Biochemist: The target is an HTH hxlR-type domain-containing protein from a Candidatus Bathyarchaeota archaeon.

Target sequence: MLTKKEKSRNIGIFGKSFVIEILEAVSEKPRRFVDLKEHCPNDKTRTDRLRSLKKNGLLKSIIIEVKGQSFIHYAITEKGEKALNLLQQLEAMTQT

Starting nanobody, numbered sequentially: QVQLVESGGGLVQAGGSLRLSCTASGRTSGISNMAWFRQAPGKEREFLATVIIRDGSTYYMDSVKGRFTISRDKGKNTVYLQMDSLKPEDTAVYYCTARELGRGGQGYWGQGTQVTVSS

Modelled complex:
Amino acid sequence: MLTKKEKSRNIGIFGKSFVIEILEAVSEKPRRFVDLKEHCPNDKTRTDRLRSLKKNGLLKSIIIEVKGQSFIHYAITEKGEKALNLLQQLEAMTQT
Amino acid sequence: QVQLVESGGGLVQAGGSLRLSCTASGRTSGISNMAWFRQAPGKEREFLATVIIRDGSTYYMDSVKGRFTISRDKGKNTVYLQMDSLKPEDTAVYYCTARELGRGGQGYWGQGTQVTVSS
Repeated sequence: MLTKKEKSRNIGIFGKSFVIEILEAVSEKPRRFVDLKEHCPNDKTRTDRLRSLKKNGLLKSIIIEVKGQSFIHYAITEKGEKALNLLQQLEAMTQT
Repeated sequence: QVQLVESGGGLVQAGGSLRLSCTASGRTSGISNMAWFRQAPGKEREFLATVIIRDGSTYYMDSVKGRFTISRDKGKNTVYLQMDSLKPEDTAVYYCTARELGRGGQGYWGQGTQVTVSS
């Protein structure tokens, strides 16, 4: 008999810092990890955010050739586009 | 609100060319970029190219670089996708997109236009 766990509802990744900034940046074009430094400066945070966004299907990794070499880029998915729309609208419900 | 209207799709033989147009209308002053995506049957949508409005810079996926050119007519809020050396694998629905960044912004998608490349 499996142990019943307590449940809580939260919005998970959507409440974490720099998520909107990363999604906005990749919505313009695919971007490499280093290209996202201006949007999420801390390397460990950026790694965590990108891993979580990808796990939730909001981003995907793609390989793009730059000057004859292949680099991993992060691209927004259709689900990520929808999530960004909701986040931008939710953000507008607060004071600036 | 922004409305995007694509045109220029159709049937073309391999090796041929098409030019897609996308005109943005409405409250367009907040748009940060305009871009083209495509979706082939059974596949996910695929980013192709973008133009960044503030500086006019462009970016292309490798699969289309050298064959496709995105350009912009500043006076008409219109972007174009010139597609040369078309291949059967370019067959897809092509979507124009635009995004407003920041608080209260959103992304906009056109209805899509079919491009079919016959061998």

Structural biologist: Every structure and binding outcome here is predicted rather than measured.

Biochemist: The first step is p.Thr50Met, in the nanobody's CDR2. What does Thr50 touch?

Structural biologist: It hydrogen-bonds to the backbone of target Glu28. Predicted affinity decreases sharply, and no reliable complex emerges. Methionine lacks the hydroxyl and may be too long here.

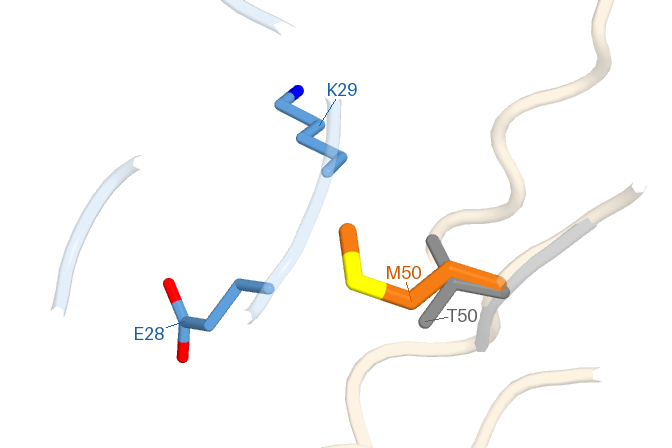
Close-up of p.Thr50Met near target Glu28 and Lys29, with the old side chain gray, the new orange and the target blue. Only one of the repeated predictions is pictured each time, with dashes for its possible hydrogen bonds; the text goes by what most predictions agree on, which may be fewer bonds.

Biochemist: And p.Arg54Gly, also in CDR2?

Structural biologist: Arg54 forms a salt bridge with target Glu28. Predicted affinity is essentially unchanged, so the parent stays. Glycine makes no lasting contact, suggesting the bridge is dispensable.

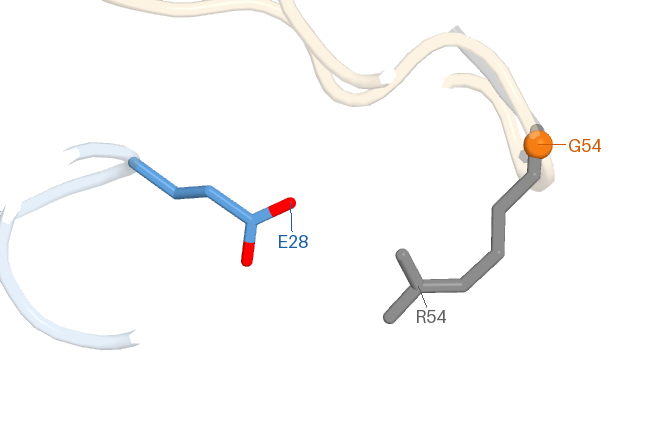
p.Arg54Gly beside target Glu28.

Biochemist: What about p.Ile52Leu + p.Arg103Pro?

Structural biologist: Ile52 rests against target Glu28. In CDR3, Arg103 pairs with target Glu91 and contacts Thr94 and Thr96. The combination is expected to help and becomes the parent. Leu52 keeps the packing, while Pro103 lies against target Glu91, Ala92 and Gln95. Proline may stiffen the loop, though either mutation could be responsible.

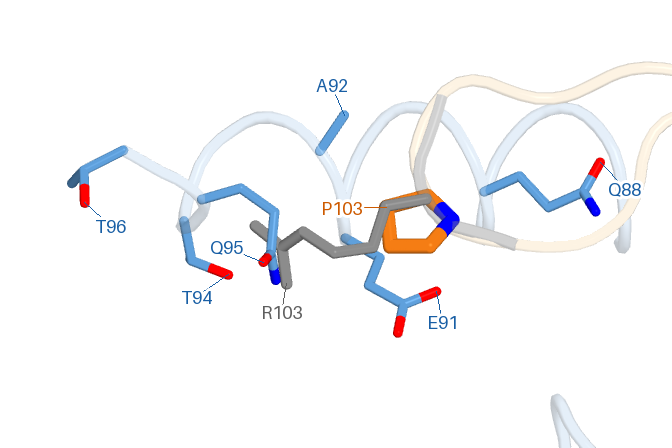
p.Arg103Pro with target Glu91, Ala92, Thr94 and Gln95.

Biochemist: Next is p.Ser32Phe + p.Glu100Asn.

Structural biologist: Ser32, in CDR1, hydrogen-bonds to target Glu28, and Glu100's backbone to target Gln88. This is expected to hurt badly. The nanobody has no dependable placement; phenylalanine may crowd the site, or asparagine may reshape CDR3.

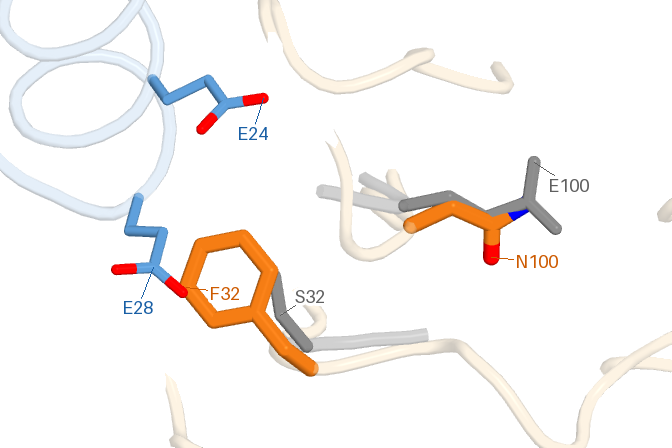
p.Ser32Phe + p.Glu100Asn near target Glu24 and Glu28.

Biochemist: How does p.Pro103Leu + p.Gly104Asn fare?

Structural biologist: Pro103 has the packing just described, and Gly104's backbone bonds to target Gln88 and Gln89. Predicted affinity decreases steeply, with no convincing complex. Replacing neighboring proline and glycine residues plausibly disrupts a tight turn.

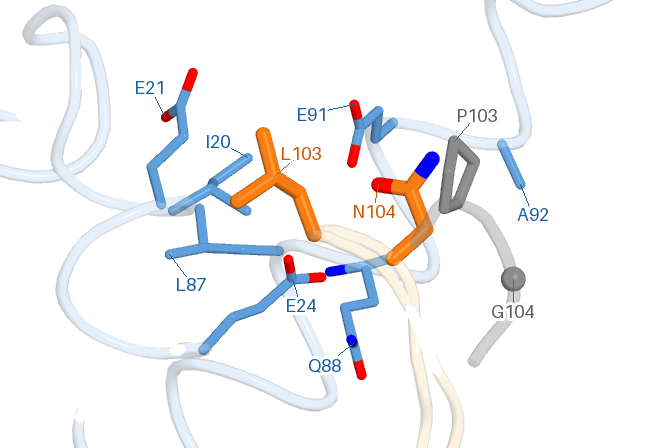
p.Pro103Leu + p.Gly104Asn near target Gln88, Glu91 and Ala92.

Biochemist: And p.Thr50Ser + p.Gly107His?

Structural biologist: Thr50 bonds to target Glu28, and Gly107's backbone, in CDR3, to target Asn85. The pair is expected to hurt considerably. Serine keeps its bond, while histidine bonds to target Glu81 instead. Nanobody Met61 and Arg99 lose packing against target Ile64 and Leu84, respectively, which may explain the cost.

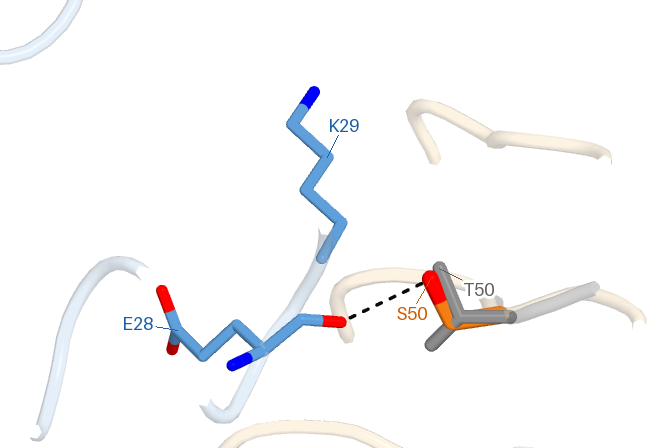
p.Thr50Ser beside target Glu28 and Lys29.

Biochemist: What does p.Ser32Ile do?

Structural biologist: Ser32 offers its hydroxyl to target Glu28. Predicted affinity holds about level, and the parent is retained. Isoleucine leans on that glutamate instead, so packing can apparently substitute for the hydrogen bond.

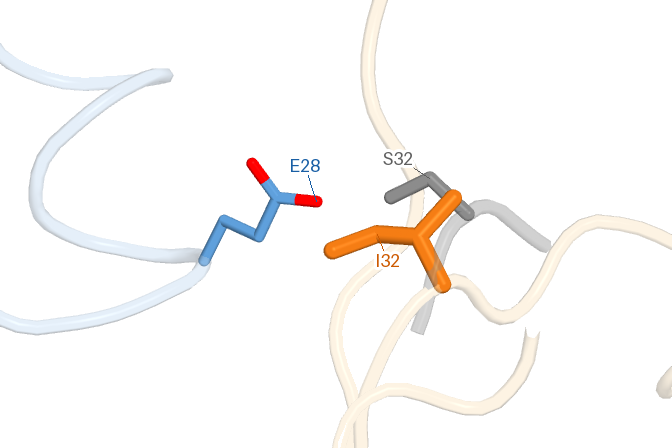
p.Ser32Ile beside target Glu28.

Biochemist: Then p.Gly107Arg?

Structural biologist: Gly107 has only its backbone bond to target Asn85. Predicted affinity increases, making this the parent. Arginine keeps that bond, forms a salt bridge with target Glu81 and reaches the backbone of target Ser27. Nanobody Arg99 also pairs with Glu81. A long, positive side chain seems to suit this acidic spot, even though nanobody Asn33 and Thr50 lose their bonds to target Glu28.

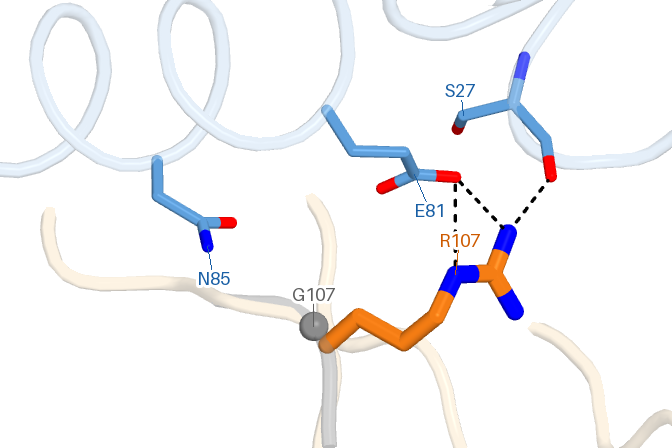
p.Gly107Arg with target Ser27, Glu81 and Asn85.

Biochemist: What happens with p.Leu101Val + p.Pro103Thr?

Structural biologist: Leu101, in CDR3, lies across target Glu24 and Glu28; Pro103 meets target Glu91, Ala92 and Gln95. Predicted affinity decreases greatly. Threonine preserves the packing and adds a bond to Glu91, but the shorter valine misses Glu28. Lost reach or lost rigidity could be responsible.

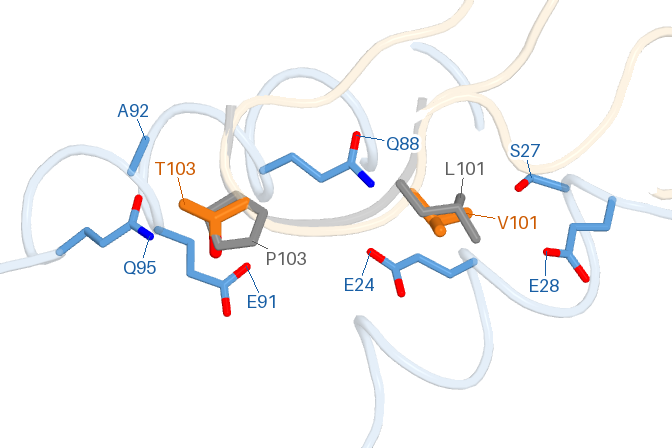
p.Leu101Val + p.Pro103Thr with target Glu24, Glu28 and Glu91.

Biochemist: And p.Tyr59Asp + p.Gly102Tyr?

Structural biologist: Tyr59, in CDR2, covers target Lys29 and Pro30. Gly102's backbone bonds to target Glu24 and Gln88. These mutations are expected to hurt severely. Asp59 loses Pro30, and Tyr102 loses Glu24. Removing a packing ring and crowding the loop could both contribute.

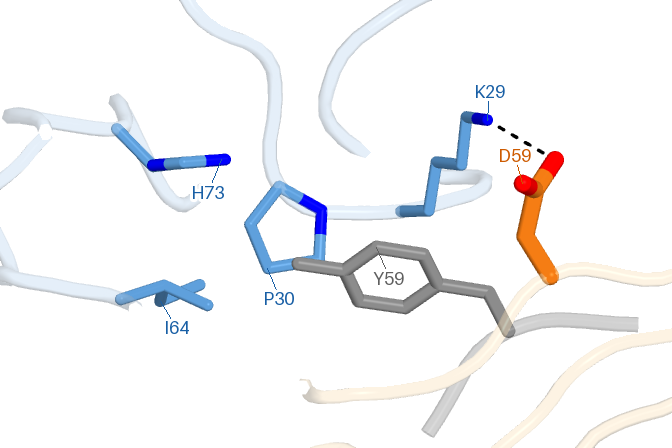
p.Tyr59Asp near target Lys29, Pro30 and Ile64.

Biochemist: How about p.Leu101Pro + p.Gly104Glu?

Structural biologist: Leu101 contacts target Glu24 and Glu28, and Gly104 hugs target Gln88 and Gln89. There is a large decrease in predicted affinity, and the binding geometry is uncertain. Proline restricts the backbone, while glutamate adds bulk and negative charge near an acidic surface; either might interfere.

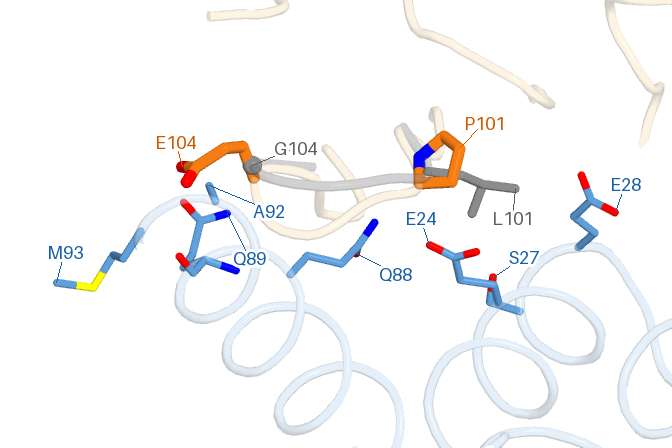
p.Leu101Pro + p.Gly104Glu near target Glu24, Glu28, Gln88 and Gln89.

Biochemist: Next comes p.Gly102Val + p.Gly105Arg.

Structural biologist: Both glycines bond through their backbones, Gly102 to target Glu24 and Gln88, Gly105 to target Gln89. The change is expected to hurt greatly, leaving no trustworthy arrangement. Side chains may prevent the loop from approaching the helices so closely.

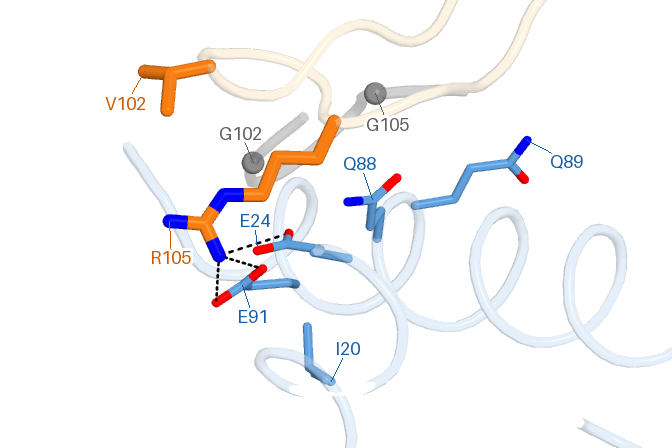
p.Gly102Val + p.Gly105Arg near target Glu24, Gln88 and Gln89.

Biochemist: And p.Leu101Gln + p.Gly105Ala?

Structural biologist: Leu101 spans target Glu24 and Glu28, while Gly105 bonds to target Gln89. Predicted affinity decreases. Alanine keeps its bond, and glutamine gains bonds to target Glu24, Ser27 and Gln88. However, the backbones of nanobody Glu100 and Gly102 release Gln88, so the new polar contacts may come at the expense of loop fit.

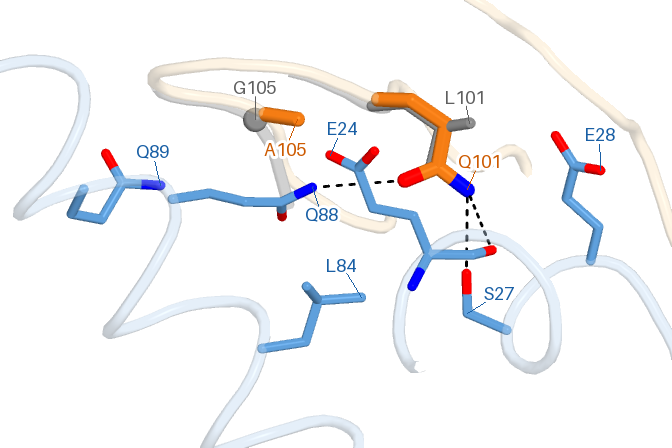
p.Leu101Gln + p.Gly105Ala with target Glu24, Ser27, Gln88 and Gln89.

Biochemist: What of p.Tyr59Phe + p.Gln106Leu?

Structural biologist: Tyr59 sits on target Lys29 and Pro30, and Gln106, in CDR3, against target Asn85. Together the mutations are expected to help, and both enter the parent. Each keeps those contacts, with Phe59 also reaching target Ile64 and Leu106 target Gln89. Broader nonpolar packing is the likely benefit, though their shares cannot be separated.

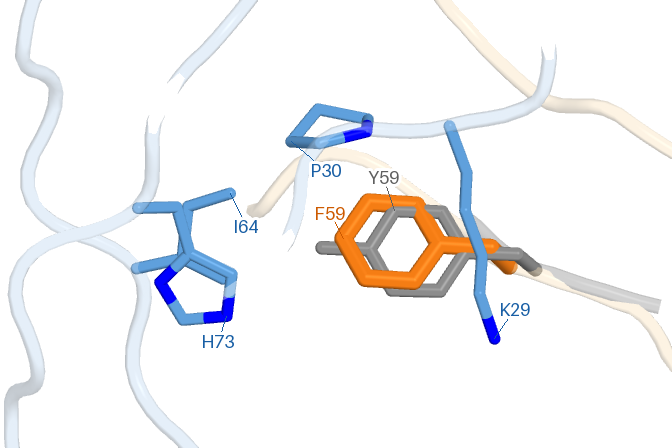
p.Tyr59Phe with target Lys29, Pro30 and Ile64.

Biochemist: And p.Asn33Lys + p.Gly104Phe?

Structural biologist: Asn33, in CDR1, touches target Glu28; Gly104 bonds to target Gln88 and Gln89. Predicted affinity decreases drastically, without a credible complex. Lysine might suit the nearby glutamate in charge, but its length or the phenylalanine's bulk may be prohibitive.

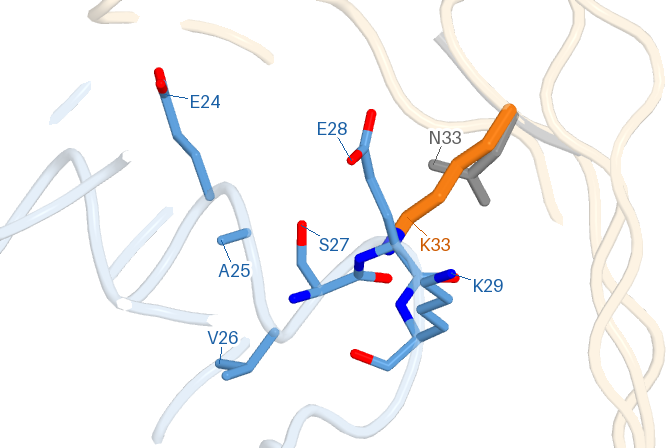
p.Asn33Lys near target Glu24, Ser27 and Glu28.

Biochemist: How does p.Leu101Arg + p.Gly105Tyr do?

Structural biologist: Leu101 rests on target Glu24 and Glu28, and Gly105 now bonds to both target Gln88 and Gln89. The pair is expected to hurt badly, and the complex is poorly defined. Both replacements are larger and may not fit.

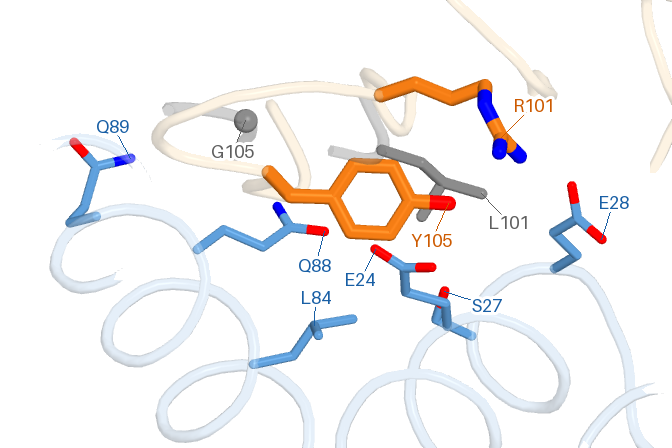
p.Leu101Arg + p.Gly105Tyr near target Glu24, Glu28, Gln88 and Gln89.

Biochemist: What about p.Gly104Leu alone?

Structural biologist: Gly104 bonds backbone to backbone with target Gln88, and also to Gln89. Predicted affinity decreases sharply. Leucine loses those bonds and only grazes target Asn85, while nanobody Arg99 leaves target Glu81 and Leu84. This position probably needs glycine's size or flexibility, consistent with the variants carrying asparagine, glutamate or phenylalanine there.

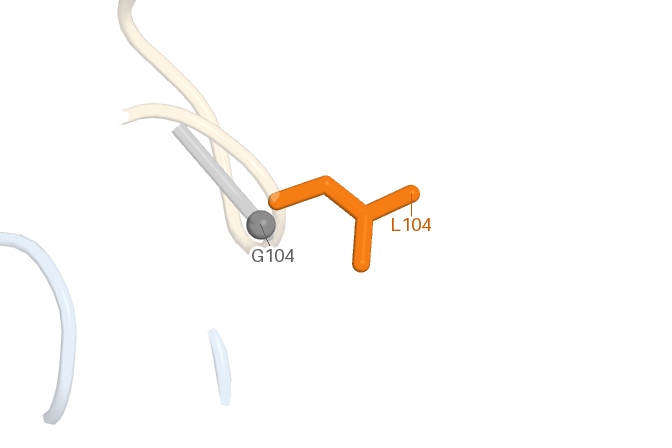
Close-up of p.Gly104Leu.

Biochemist: And p.Gly102Asn + p.Pro103Phe?

Structural biologist: Gly102 bonds to target Glu24 and Gln88, and Pro103 contacts target Glu91, Ala92 and Gln95. This is expected to hurt. Phenylalanine retains the packing, but asparagine merely brushes Gln88. Nanobody Glu100 and Gly105 also lose their backbone bonds, suggesting a displaced loop.

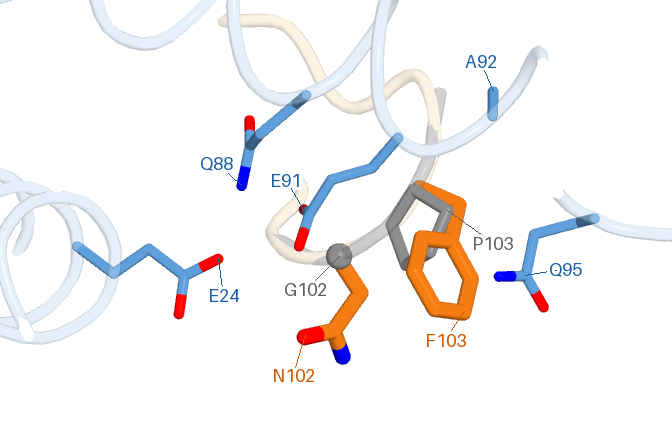
p.Gly102Asn + p.Pro103Phe with target Glu24, Gln88 and Glu91.

Biochemist: Which design comes out best overall?

Structural biologist: The one carrying p.Ile52Leu + p.Tyr59Phe + p.Arg103Pro + p.Gln106Leu + p.Gly107Arg. Its interface is confidently modelled, and its predicted affinity is far above the starting nanobody's.

Final sequence: QVQLVESGGGLVQAGGSLRLSCTASGRTSGISNMAWFRQAPGKEREFLATVLIRDGSTFYMDSVKGRFTISRDKGKNTVYLQMDSLKPEDTAVYYCTARELGPGGLRYWGQGTQVTVSS

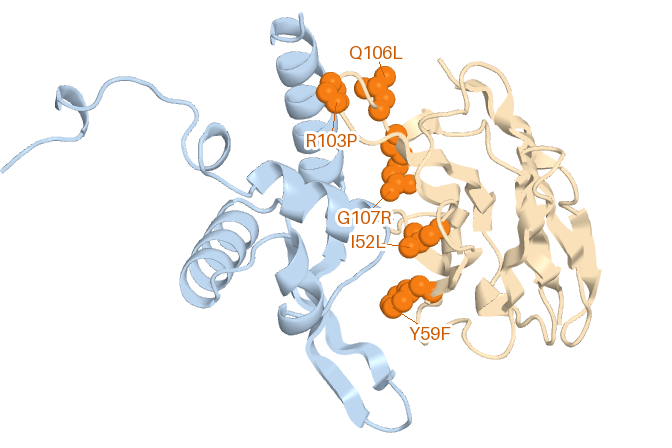
The whole final complex, with the target pale blue, the nanobody pale orange and the mutated side chains as orange spheres.

Biochemist: So what does this target want from a binder?

Structural biologist: The predictions favor a CDR3 whose backbone lies close against target Glu24, Gln88 and Gln89, with glycine at nanobody positions 102, 104 and 105. The evidence is clearest for 104, the only one of these mutated alone. They also favor nanobody Arg99 and Arg107 beside target Glu81, and nonpolar packing from nanobody Leu101, Pro103 and Leu106.

Outside CDR3, the favored design sets nanobody Phe59 against target Lys29, Pro30 and Ile64, and Leu52 against target Glu28. Framework Phe47 and Met61 extend that packing, while framework Arg45 pairs with target Glu78. Nanobody position 54 can do without its charge, and 32 accepts serine or isoleucine.

The predictions argue against methionine at nanobody position 50, side chains on those CDR3 glycines, and trading the loop's close fit for extra polar contacts.